Engineer: The target is the K Homology domain-containing protein from Candidatus Pacearchaeota archaeon, and the binder is a nanobody.
Target sequence: MQEIYIENIRKVLQNKKELEKKLDIKITNRGKNLFVEGEADNEFTAMQVMEAINCNFSVQRALSLNEDNIILQKINIKDITKRNDLERVRARIIGTQGKTLKTLNNLTECSISINNNRVGIIGPAQEIEDAVDALTSIINGSKQSNIYSRLEKRRKYKKENSPGTDLEDDLSL
Starting nanobody sequence: EVQLVESGGGLVQAGGSLRLSCVASGIGASTNFMAWYRQPPGNERDWVATIFLSGTNYADSVKGRFTVSRDNAKNTLYLQMNSLEPEDTATYYCWDILRQIWGQGTLVTVSS

Folding the sequences together gives this model.
């Protein structure tokens, strides 16, 4: 049995049946303290899902962690920059009307969400490092156009050096 | 499991220099996203510097005097400390930002 504090406990309780069914666990709570019980592997995955909900991900997005090769990475903004810049840094990550965050999600092929000082990233394990690099660069004050250009170059490099999945024409020899 | 081991601490005179090392070992060890913290005697841990793939950032109190760097081939993080002041006296820790683990710390004492 695992215990976790959930800031938005109502989001979990409103989706309790779906979470219990999809994760094969039992959920109980005492206030904002949530308890998950099941097989050890199911408890581990459920704890990752709950951590994602604490990062302001939707239940649907958080449940993607039940898929193979999809992981949750967390960063604390305070580990990257001094504390008195935190409000400006959060605004920079989100951008006007959420545009920066939406652009990062598209370019990194990861889902990115922020709750106070914590940034959550859900995506394929092999894509996480590029997403973290982009976020730490934004947090550190790098110009967004430079970050986007770097991400586009990395995507192009990956396509050109990808092992064989879309090289059927080359393999017809 | 990843482990972090700091070294290079010691006693140094004010105005002197010292280089700290932090070796990351174990399966999955990496120096791609790392930080230095320090804990002065009787005080809380303070952030010193961060290094990530595309840059670095420093606390105002150490800017221009300290330089963080890494050697990826050795999985080693460095902190070059110049123009040391008595206020720099602390136990210095490395921190793996992604894995959320601390090293054991290395003591730096700067005498007047």
């Amino acid at each position: 049995m695992q215990e976790i504090y959930i800031e938005n406990i109502r989001k979990v309780l409103q989706n309790k049946k779906e979470l219990e069914k999809k994760l094969d666990i039992k959920i109980t709570n005492r206030g904002k303290n949530l308890f998950v019980e099941g097989e050890a592997d199911n408890e581990f995955t459920a704890m990752q899902v709950m951590e994602a909900i604490n990062c302001n991900f939707s239940v649907q997005r958080a449940l993607s962690l039940n898929e193979d090769n999809i992981i949750l990475q967390k960063i604390n903004i305070k580990d990257i920059t001094k504390r008195n810049d935190l409000e400006r840094v959060r605004a920079r990550i989100i951008g006007t009307q959420g545009k920066t965050l939406k652009t990062l999600n598209n370019l990194t092929e990861c889902s990115i969400s922020i709750n106070n000082n914590r940034v959550g990233i859900i995506g394929p394990a092999q894509e996480i490092e590029d997403a973290v690099d982009a976020l730490t660069s934004i947090i550190n004050g790098s110009k967004q156009s430079n970050i986007y250009s770097r991400l586009e170059k990395r995507r192009k490099y990956k396509k050109e050096n990808s092992p064989g999945t879309d090289l059927e024409d080359d393999l017809s020899l | 499991e990843v482990q972090l081991v700091e070294s290079g601490g010691g006693l140094v005179q004010a105005g002197g220099s010292l280089r700290l090392s932090c070796v990351a070992s174990g399966i999955g060890a990496s120096t791609n996203f790392m930080a230095w913290y320090r804990q002065p005697p009787g005080n809380e841990r303070d952030w010193v510097a961060t290094i990530f793939l595309s840059g670095t950032n420093y606390a105002d109190s150490v800017k221009g005097r300290f330089t963080v760097s890494r050697d990826n081939a050795k999985n080693t993080l460095y902190l070059q400390m110049n123009s040391l002041e008595p206020e720099d006296t602390a136990t210095y820790y490395c921190w793996d930002i992604l894995r959320q683990i601390w090293g054991q710390g290395t003591l730096v004492t700067v005498s007047s």

Analyst: Nobody has measured binding here; the structures and the effects we discuss are all output from a structure prediction model.

Engineer: Numbering each chain sequentially as shown, and with the starting design as the template, would Thr50→Val + Arg99→Gln hypothetically make this binder worse at binding the target or better?

Analyst: Better, by prediction, so both edits enter the template. Position 50, in CDR2, keeps its packing on the target's helix residue Ile80 but gives up a hydrogen bond to the backbone of Asp79. The binder's Trp47 now makes that bond, and its Asp46 gains a salt bridge with the target's Lys82. Residue 99, in CDR3, has no steady contact either way. Apolar valine probably suits Ile80, though the two edits aren't separated.

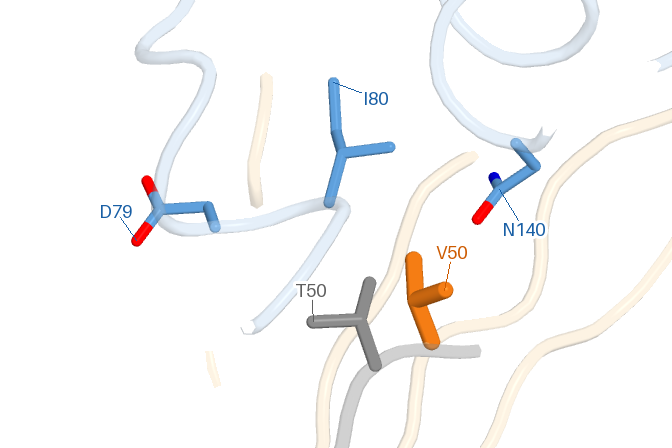
Thr50→Val beside the target's Asp79, Ile80 and Asn140, with the old side chain gray, the new one orange and the target's residues blue. These views use one predicted model apiece and draw its polar contacts as dashes; the description keeps to bonds found in a majority of the models.

Engineer: Is Leu53→Tyr + Leu98→Gly harmful or helpful?

Analyst: Harmful, apparently, with a large predicted loss; the template stays. In it, Leu53 of CDR2 packs against the target's Glu129 and Asp133, and its backbone hydrogen-bonds to Asp133. Leu98 of CDR3 packs on Gln73 and Val132, with a backbone hydrogen bond to Gln73. With both edits, the model no longer places the binder reliably. Glycine has no side chain to cover Val132, which may contribute, but the larger Tyr53 could matter too.

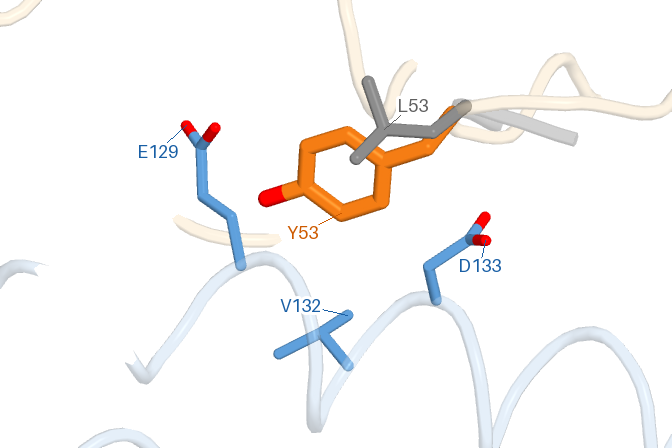
Leu53→Tyr near the target's Glu129, Val132 and Asp133, with the variant laid onto the earlier design's pose.

Engineer: Which direction does the affinity for the target move with Val50→Pro + Leu53→Ile?

Analyst: Downward, the model predicts, so neither edit is kept. Pro50 makes only slight contact with Asp79 and Ile80, where Val50 packs firmly on Ile80. Ile53 still packs on Asp133 but loses Glu129 and the backbone hydrogen bond. Elsewhere, the binder's Asn57 no longer packs on Asn140, nor its Ile97 on Ile75. The weaker apolar contact at Ile80 is a plausible reason, not an isolated one.

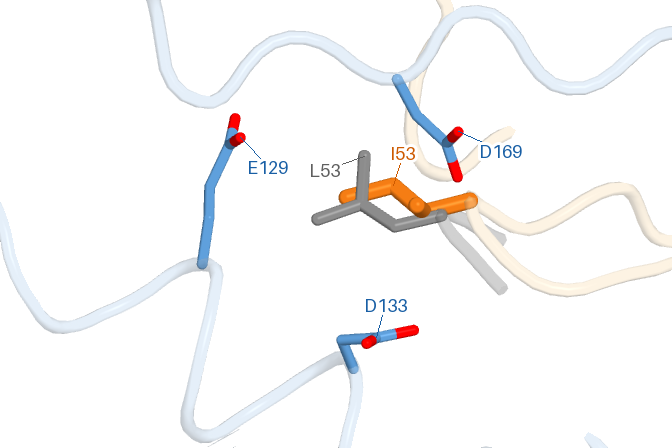
Leu53→Ile beside the target's Glu129 and Asp133.

Engineer: Does Val50→Thr + Leu53→Ser + Leu98→Arg + Gln100→Asn render the binder less effective at binding the target?

Analyst: Yes, far less effective by prediction, and the template is unchanged. The three apolar residues had been covering Ile80, the Glu129 and Asp133 side chains, and Val132; Gln100, in CDR3, only grazes Lys74 and Ile75. The new combination has no dependable placement. Putting a charged arginine where leucine met Val132 is a likely problem, but four edits together can't be ranked.

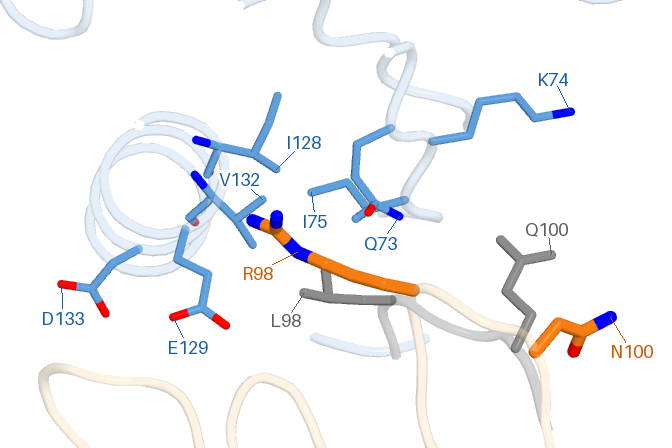
Leu98→Arg and Gln100→Asn near the target's Gln73, Lys74, Ile75 and Val132, with the variant laid onto the earlier design's pose.

Engineer: Hypothetically, would Phe33→Gln make this binder worse at binding the target or better?

Analyst: Much worse, by prediction, and this edit stands alone, so the loss belongs to it. Phe33, in CDR1, packs on the helix residues Glu129, Val132 and Asp133. Gln33 keeps the last two and adds side-chain hydrogen bonds to the backbones of Glu129 and Asp133. Those don't compensate, perhaps because a polar chain replaces an aromatic ring beside Val132. The Asp46 salt bridge with Lys82 also disappears. The template keeps Phe33.

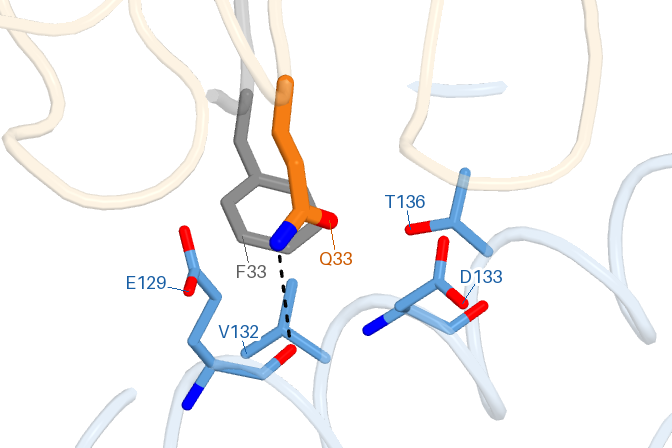
Phe33→Gln beside the target's Glu129, Val132, Asp133 and Thr136.

Engineer: Is Phe52→Leu + Leu98→Thr harmful or helpful?

Analyst: Harmful, apparently; the predicted ranking falls and the template holds. Phe52, in CDR2, packs on Thr136, Ser137 and Asn140 of the target. Leu52 keeps Thr136 and reaches Ile80, but leaves the other two. Thr98 retains Leu98's listed contacts, while the backbones of Leu53 and Ser54 both lose hydrogen bonds to Asp133. Leucine's smaller surface at position 52 may be part of the cause.

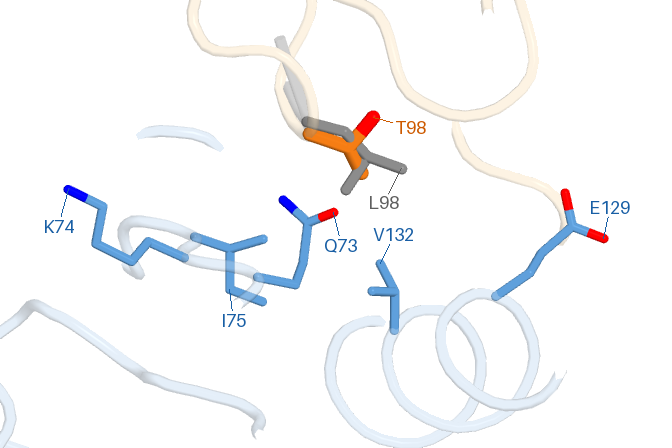
Leu98→Thr beside the target's Gln73, Ile75, Glu129 and Val132.

Engineer: Which direction does the affinity for the target move with Ile97→Gln?

Analyst: Upward, by prediction, and Gln97 joins the template. This CDR3 residue packs on the strand residue Ile75 before and after. Around it, Trp47's side-chain hydrogen bond shifts from the backbone of Asp79 to that of Lys78, and Phe52 gains packing on Ile80. Against that, Val50 loses Ile80 and Leu53 loses its backbone hydrogen bond to Asp133. These mixed changes don't explain the gain.

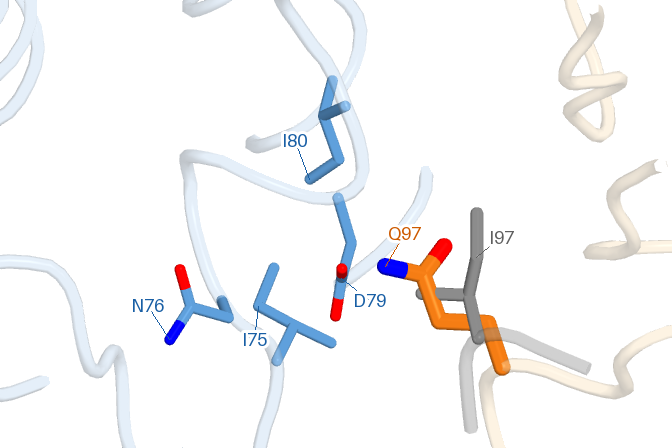
Ile97→Gln beside the target's Ile75, Asn76, Asp79 and Ile80.

Engineer: Does Phe52→Trp + Leu98→Phe render the binder less effective at binding the target?

Analyst: Yes, less effective, the model predicts, so the template remains. Trp52 gains packing on Asp133 and Ser137 and a hydrogen bond to Ser137, but leaves Ile80. Phe98 adds Glu129 to its packing yet loses the backbone hydrogen bond to Gln73. Phe33 moves off Glu129 and Asp133, and Gln97 off Ile75. The two bulkier rings may disturb their neighbors, offsetting the contacts they add.

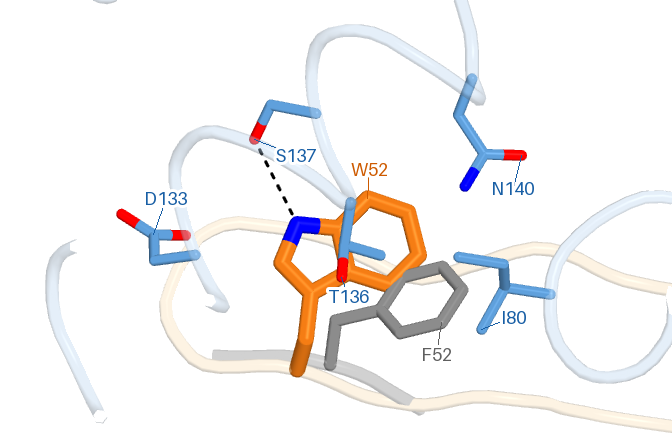
Phe52→Trp beside the target's Ile80, Asp133, Thr136, Ser137 and Asn140.

Engineer: Hypothetically, would Leu98→Phe alone make this binder worse at binding the target or better?

Analyst: Worse, by prediction, and Leu98 stays in the template. Phe98 keeps the packing on Gln73 and Val132 and the backbone hydrogen bond to Gln73, then adds packing on Glu129. Nothing is listed as lost, so the contacts don't account for the drop.

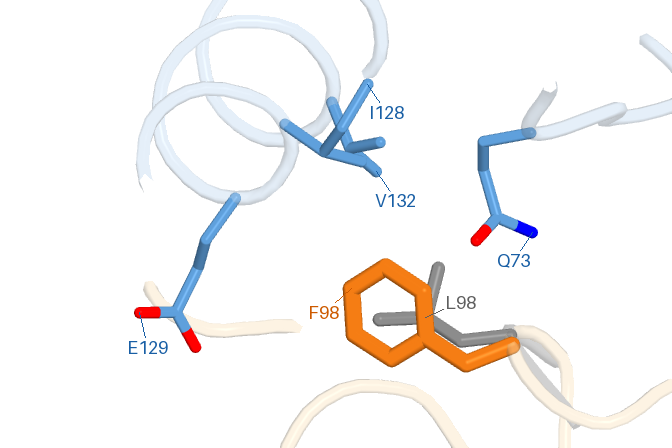
Leu98→Phe beside the target's Gln73, Ile128, Glu129 and Val132.

Engineer: Is Asn32→Phe + Asn57→Asp harmful or helpful?

Analyst: Harmful, apparently, and the predicted loss is large. The template keeps both asparagines. Asn32, in CDR1, hydrogen-bonds to Glu129; Asn57, in CDR2, hydrogen-bonds to Asn140 and to the backbone of Ile80. The edited binder has no trustworthy placement. Phenylalanine's side chain can't replace the hydrogen bond to Glu129, one possible reason, though Asp57 may share the blame.

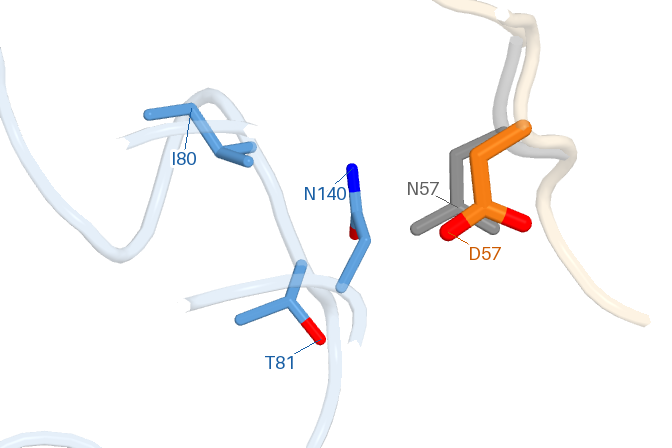
Asn57→Asp near the target's Ile80, Thr81 and Asn140, with the variant laid onto the earlier design's pose.

Engineer: Which direction does the affinity for the target move with Phe33→Arg + Asn57→Asp + Gln97→Ile + Leu98→Arg?

Analyst: Sharply downward, by prediction; none of the four is carried forward. The model can't settle on how this binder sits. Phe33 and Leu98 both pack on Val132 in the template, and replacing them with charged arginines probably suits that apolar residue poorly, even with acidic Glu129 and Asp133 nearby. The individual shares remain unknown.

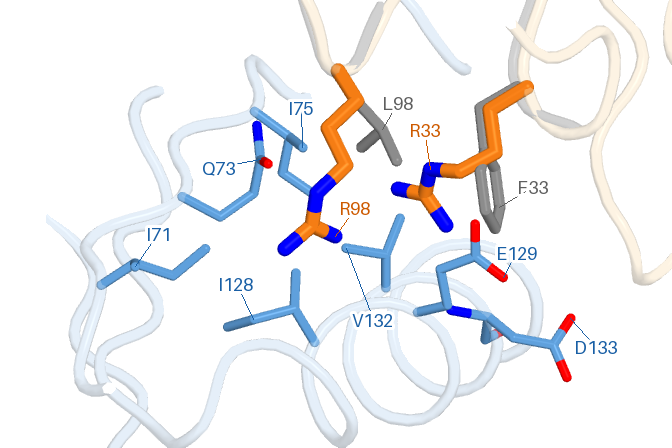
Phe33→Arg and Leu98→Arg near the target's Gln73, Glu129, Val132 and Asp133, with the variant laid onto the earlier design's pose.

Engineer: Does Phe33→Tyr + Leu53→Phe render the binder less effective at binding the target?

Analyst: Yes, far less effective in the prediction, so the template stands. Tyr33 still packs on Val132 and picks up Thr136, but loses Glu129 and Asp133. Phe53 keeps Asp133 and adds Arg154. Tyrosine's extra polar hydroxyl may fit this spot poorly, but Phe53 changes at the same time.

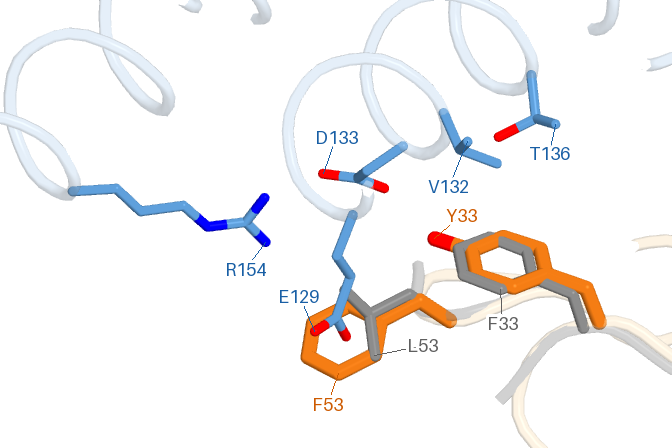
Phe33→Tyr and Leu53→Phe beside the target's Glu129, Val132, Asp133, Thr136 and Arg154.

Engineer: Hypothetically, would Asn32→Tyr + Phe52→Asn + Ala59→Thr + Leu98→Asn make this binder worse at binding the target or better?

Analyst: Much worse, by prediction, and the template is retained. Its Asn32 bonds to Glu129, Phe52 packs on Ile80, Thr136 and Asn140, Ala59 of CDR2 packs on Lys82, and Leu98 covers Val132. With all four edits, no binding arrangement is predicted with confidence. Losing two apolar side chains to polar asparagines is a reasonable suspect, but the group can't be untangled.

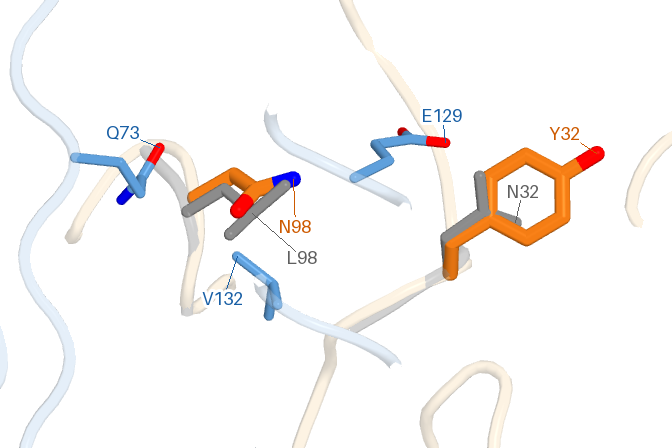
Asn32→Tyr and Leu98→Asn near the target's Gln73, Glu129 and Val132, with the variant laid onto the earlier design's pose.

Engineer: Is Phe33→Gly + Gln97→Ile harmful or helpful?

Analyst: Harmful, apparently, by a wide predicted margin; the template keeps Phe33 and Gln97. The binder's position becomes uncertain. Ile97 was present in earlier designs that were placed well, so suspicion leans toward Gly33, which has no side chain to cover Glu129, Val132 and Asp133. That remains an inference from a paired change.

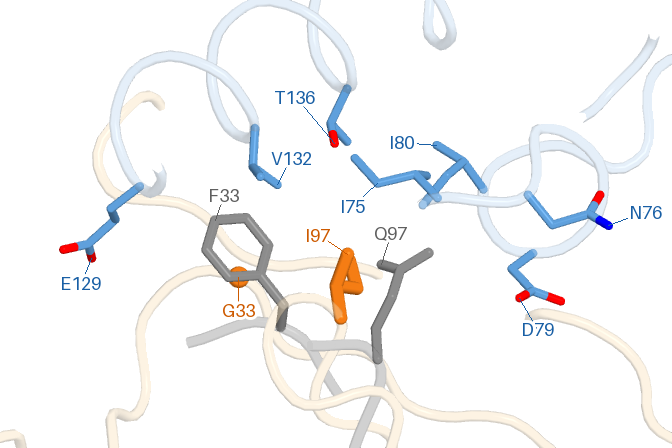
Phe33→Gly and Gln97→Ile near the target's Ile75, Asp79, Glu129 and Val132.

Engineer: Which direction does the affinity for the target move with Ser30→Gly + Leu98→Tyr?

Analyst: Steeply downward, the model predicts, leaving the template as it was. Ser30, in CDR1, makes only a glancing contact with Glu129, whereas Leu98 packs on Gln73 and Val132. The edited design has no reliable placement. Tyrosine's polar hydroxyl may be unwelcome near Val132, though Gly30 can't be excluded as a contributor.

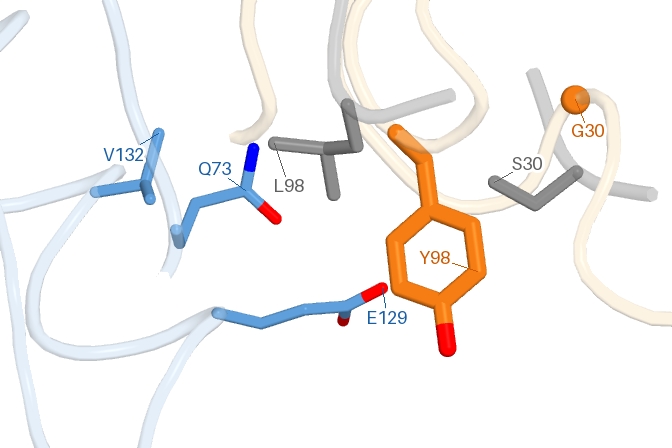
Ser30→Gly and Leu98→Tyr near the target's Gln73, Glu129 and Val132, with the variant laid onto the earlier design's pose.

Engineer: Does Ser54→Thr + Gln97→Lys render the binder less effective at binding the target?

Analyst: Yes, far less effective by prediction, and neither edit is kept. The binder is modelled in a different position altogether. In the template, Ser54 of CDR2 hydrogen-bonds to Asp133 and Gln97 packs on Ile75. In the new arrangement, Thr54's backbone bonds to Gln73, while Lys97 packs on Phe44 and its side chain bonds to the backbone of Ile70. Lysine's charge may suit Ile75 poorly, but the pair isn't resolved.

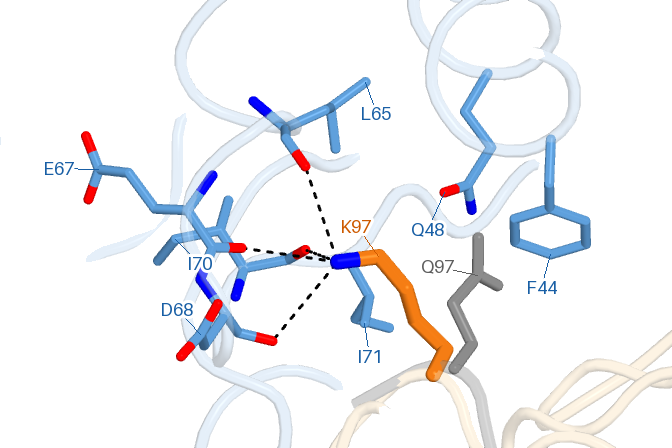
Gln97→Lys near the target's Phe44, Ile70 and Ile71, with the old binder laid onto the new pose.

Engineer: Hypothetically, would Phe52→Trp + Gln97→Ile + Leu98→Phe + Gln100→Met make this binder worse at binding the target or better?

Analyst: Better, by prediction, and all four edits enter the template. Trp52 packs on Asp133, Thr136, Ser137 and Asn140 and hydrogen-bonds to Ser137. Ile97 packs on Ile75, Asp79 and Ile80. Phe98 keeps its backbone bond to Gln73 and spreads over Ile75, Ile128, Glu129 and Val132, while Met100 packs on Lys74 and Ile75. The Asp46 salt bridge with Lys82 is lost. More apolar surface around Ile75 may explain the gain. Trp52 with Phe98 ranked worse beside Gln97 and Gln100, so their value seems to depend on their neighbors.

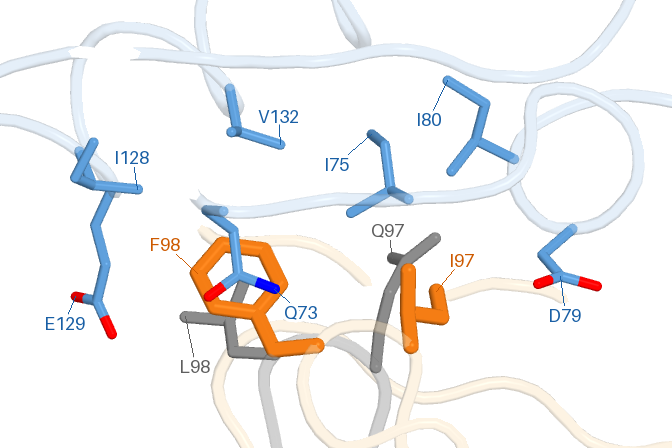
Gln97→Ile and Leu98→Phe beside the target's Gln73, Ile75, Ile80, Ile128 and Val132.

Engineer: Is Val50→Glu harmful or helpful?

Analyst: Harmful, apparently, with a large predicted loss from this single edit. Val50 packs on Ile80; with Glu50, the model has no confident placement. A negative charge is probably a poor match for apolar Ile80, with acidic Asp79 next to it. The template keeps Val50.

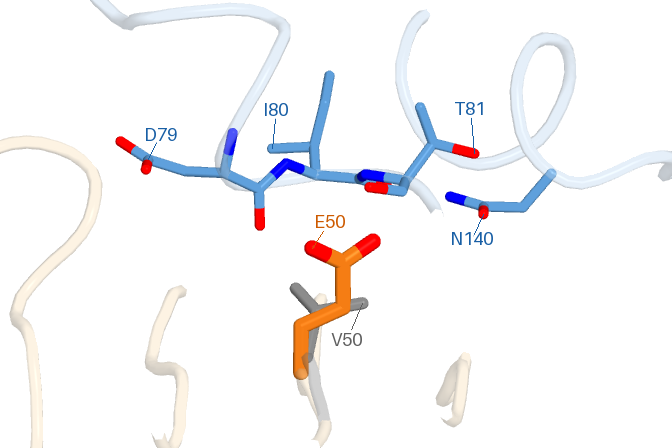
Val50→Glu near the target's Asp79, Ile80, Thr81 and Asn140, with the variant laid onto the earlier design's pose.

Engineer: Which design finishes as the overall best?

Analyst: The template from the four-edit change, predicted to be far better than the start. It differs from the start by Thr50→Val, Phe52→Trp, Leu98→Phe, Arg99→Gln and Gln100→Met; position 97 is back to its original isoleucine.
Final nanobody sequence: EVQLVESGGGLVQAGGSLRLSCVASGIGASTNFMAWYRQPPGNERDWVAVIWLSGTNYADSVKGRFTVSRDNAKNTLYLQMNSLEPEDTATYYCWDIFQMIWGQGTLVTVSS

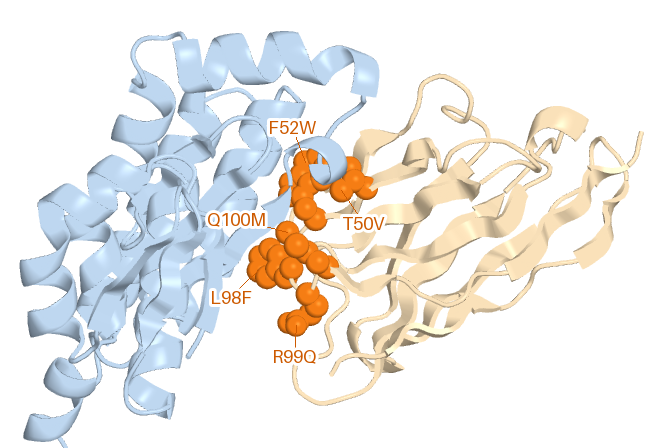
The whole final complex, with the target pale blue, the binder pale orange and the side chains that differ from the start shown as orange spheres.

Engineer: What does this target want from a binder?

Analyst: The predictions favor an apolar center with polar contacts around it. Position 33 wants phenylalanine against Glu129, Val132 and Asp133: glutamine alone costs a lot, and tyrosine, arginine and glycine all fare badly in company. Position 50 favors a small apolar residue on Ile80. Valine serves well and glutamate should be avoided; threonine works in the start, while proline appears only in a losing pair.

Position 98 favors leucine or, with the right neighbors, phenylalanine. Glycine, arginine, asparagine and tyrosine all sit in heavily losing combinations, and threonine in a milder one. Position 52 favors a large aromatic ring over leucine or asparagine, again judged only from combinations. At 97, isoleucine and glutamine can each work, depending on their surroundings, while lysine coincides with a displaced binder. Met100 belongs to the best group, but its own share is unknown.

Leu53 is best left alone, since every combination replacing it loses. Keeping Asn32, Ser54 and Asn57 is also favored, for their hydrogen bonds to Glu129, Asp133 and Asn140, though none was changed alone. Tyr37 and Trp95 bond to Asp79, and Asp60 pairs with Lys82; these were never varied, so their importance is inferred from contacts only. Above all, avoid putting charge against Ile80 or Val132, and judge bulky CDR3 edits together with their neighbors.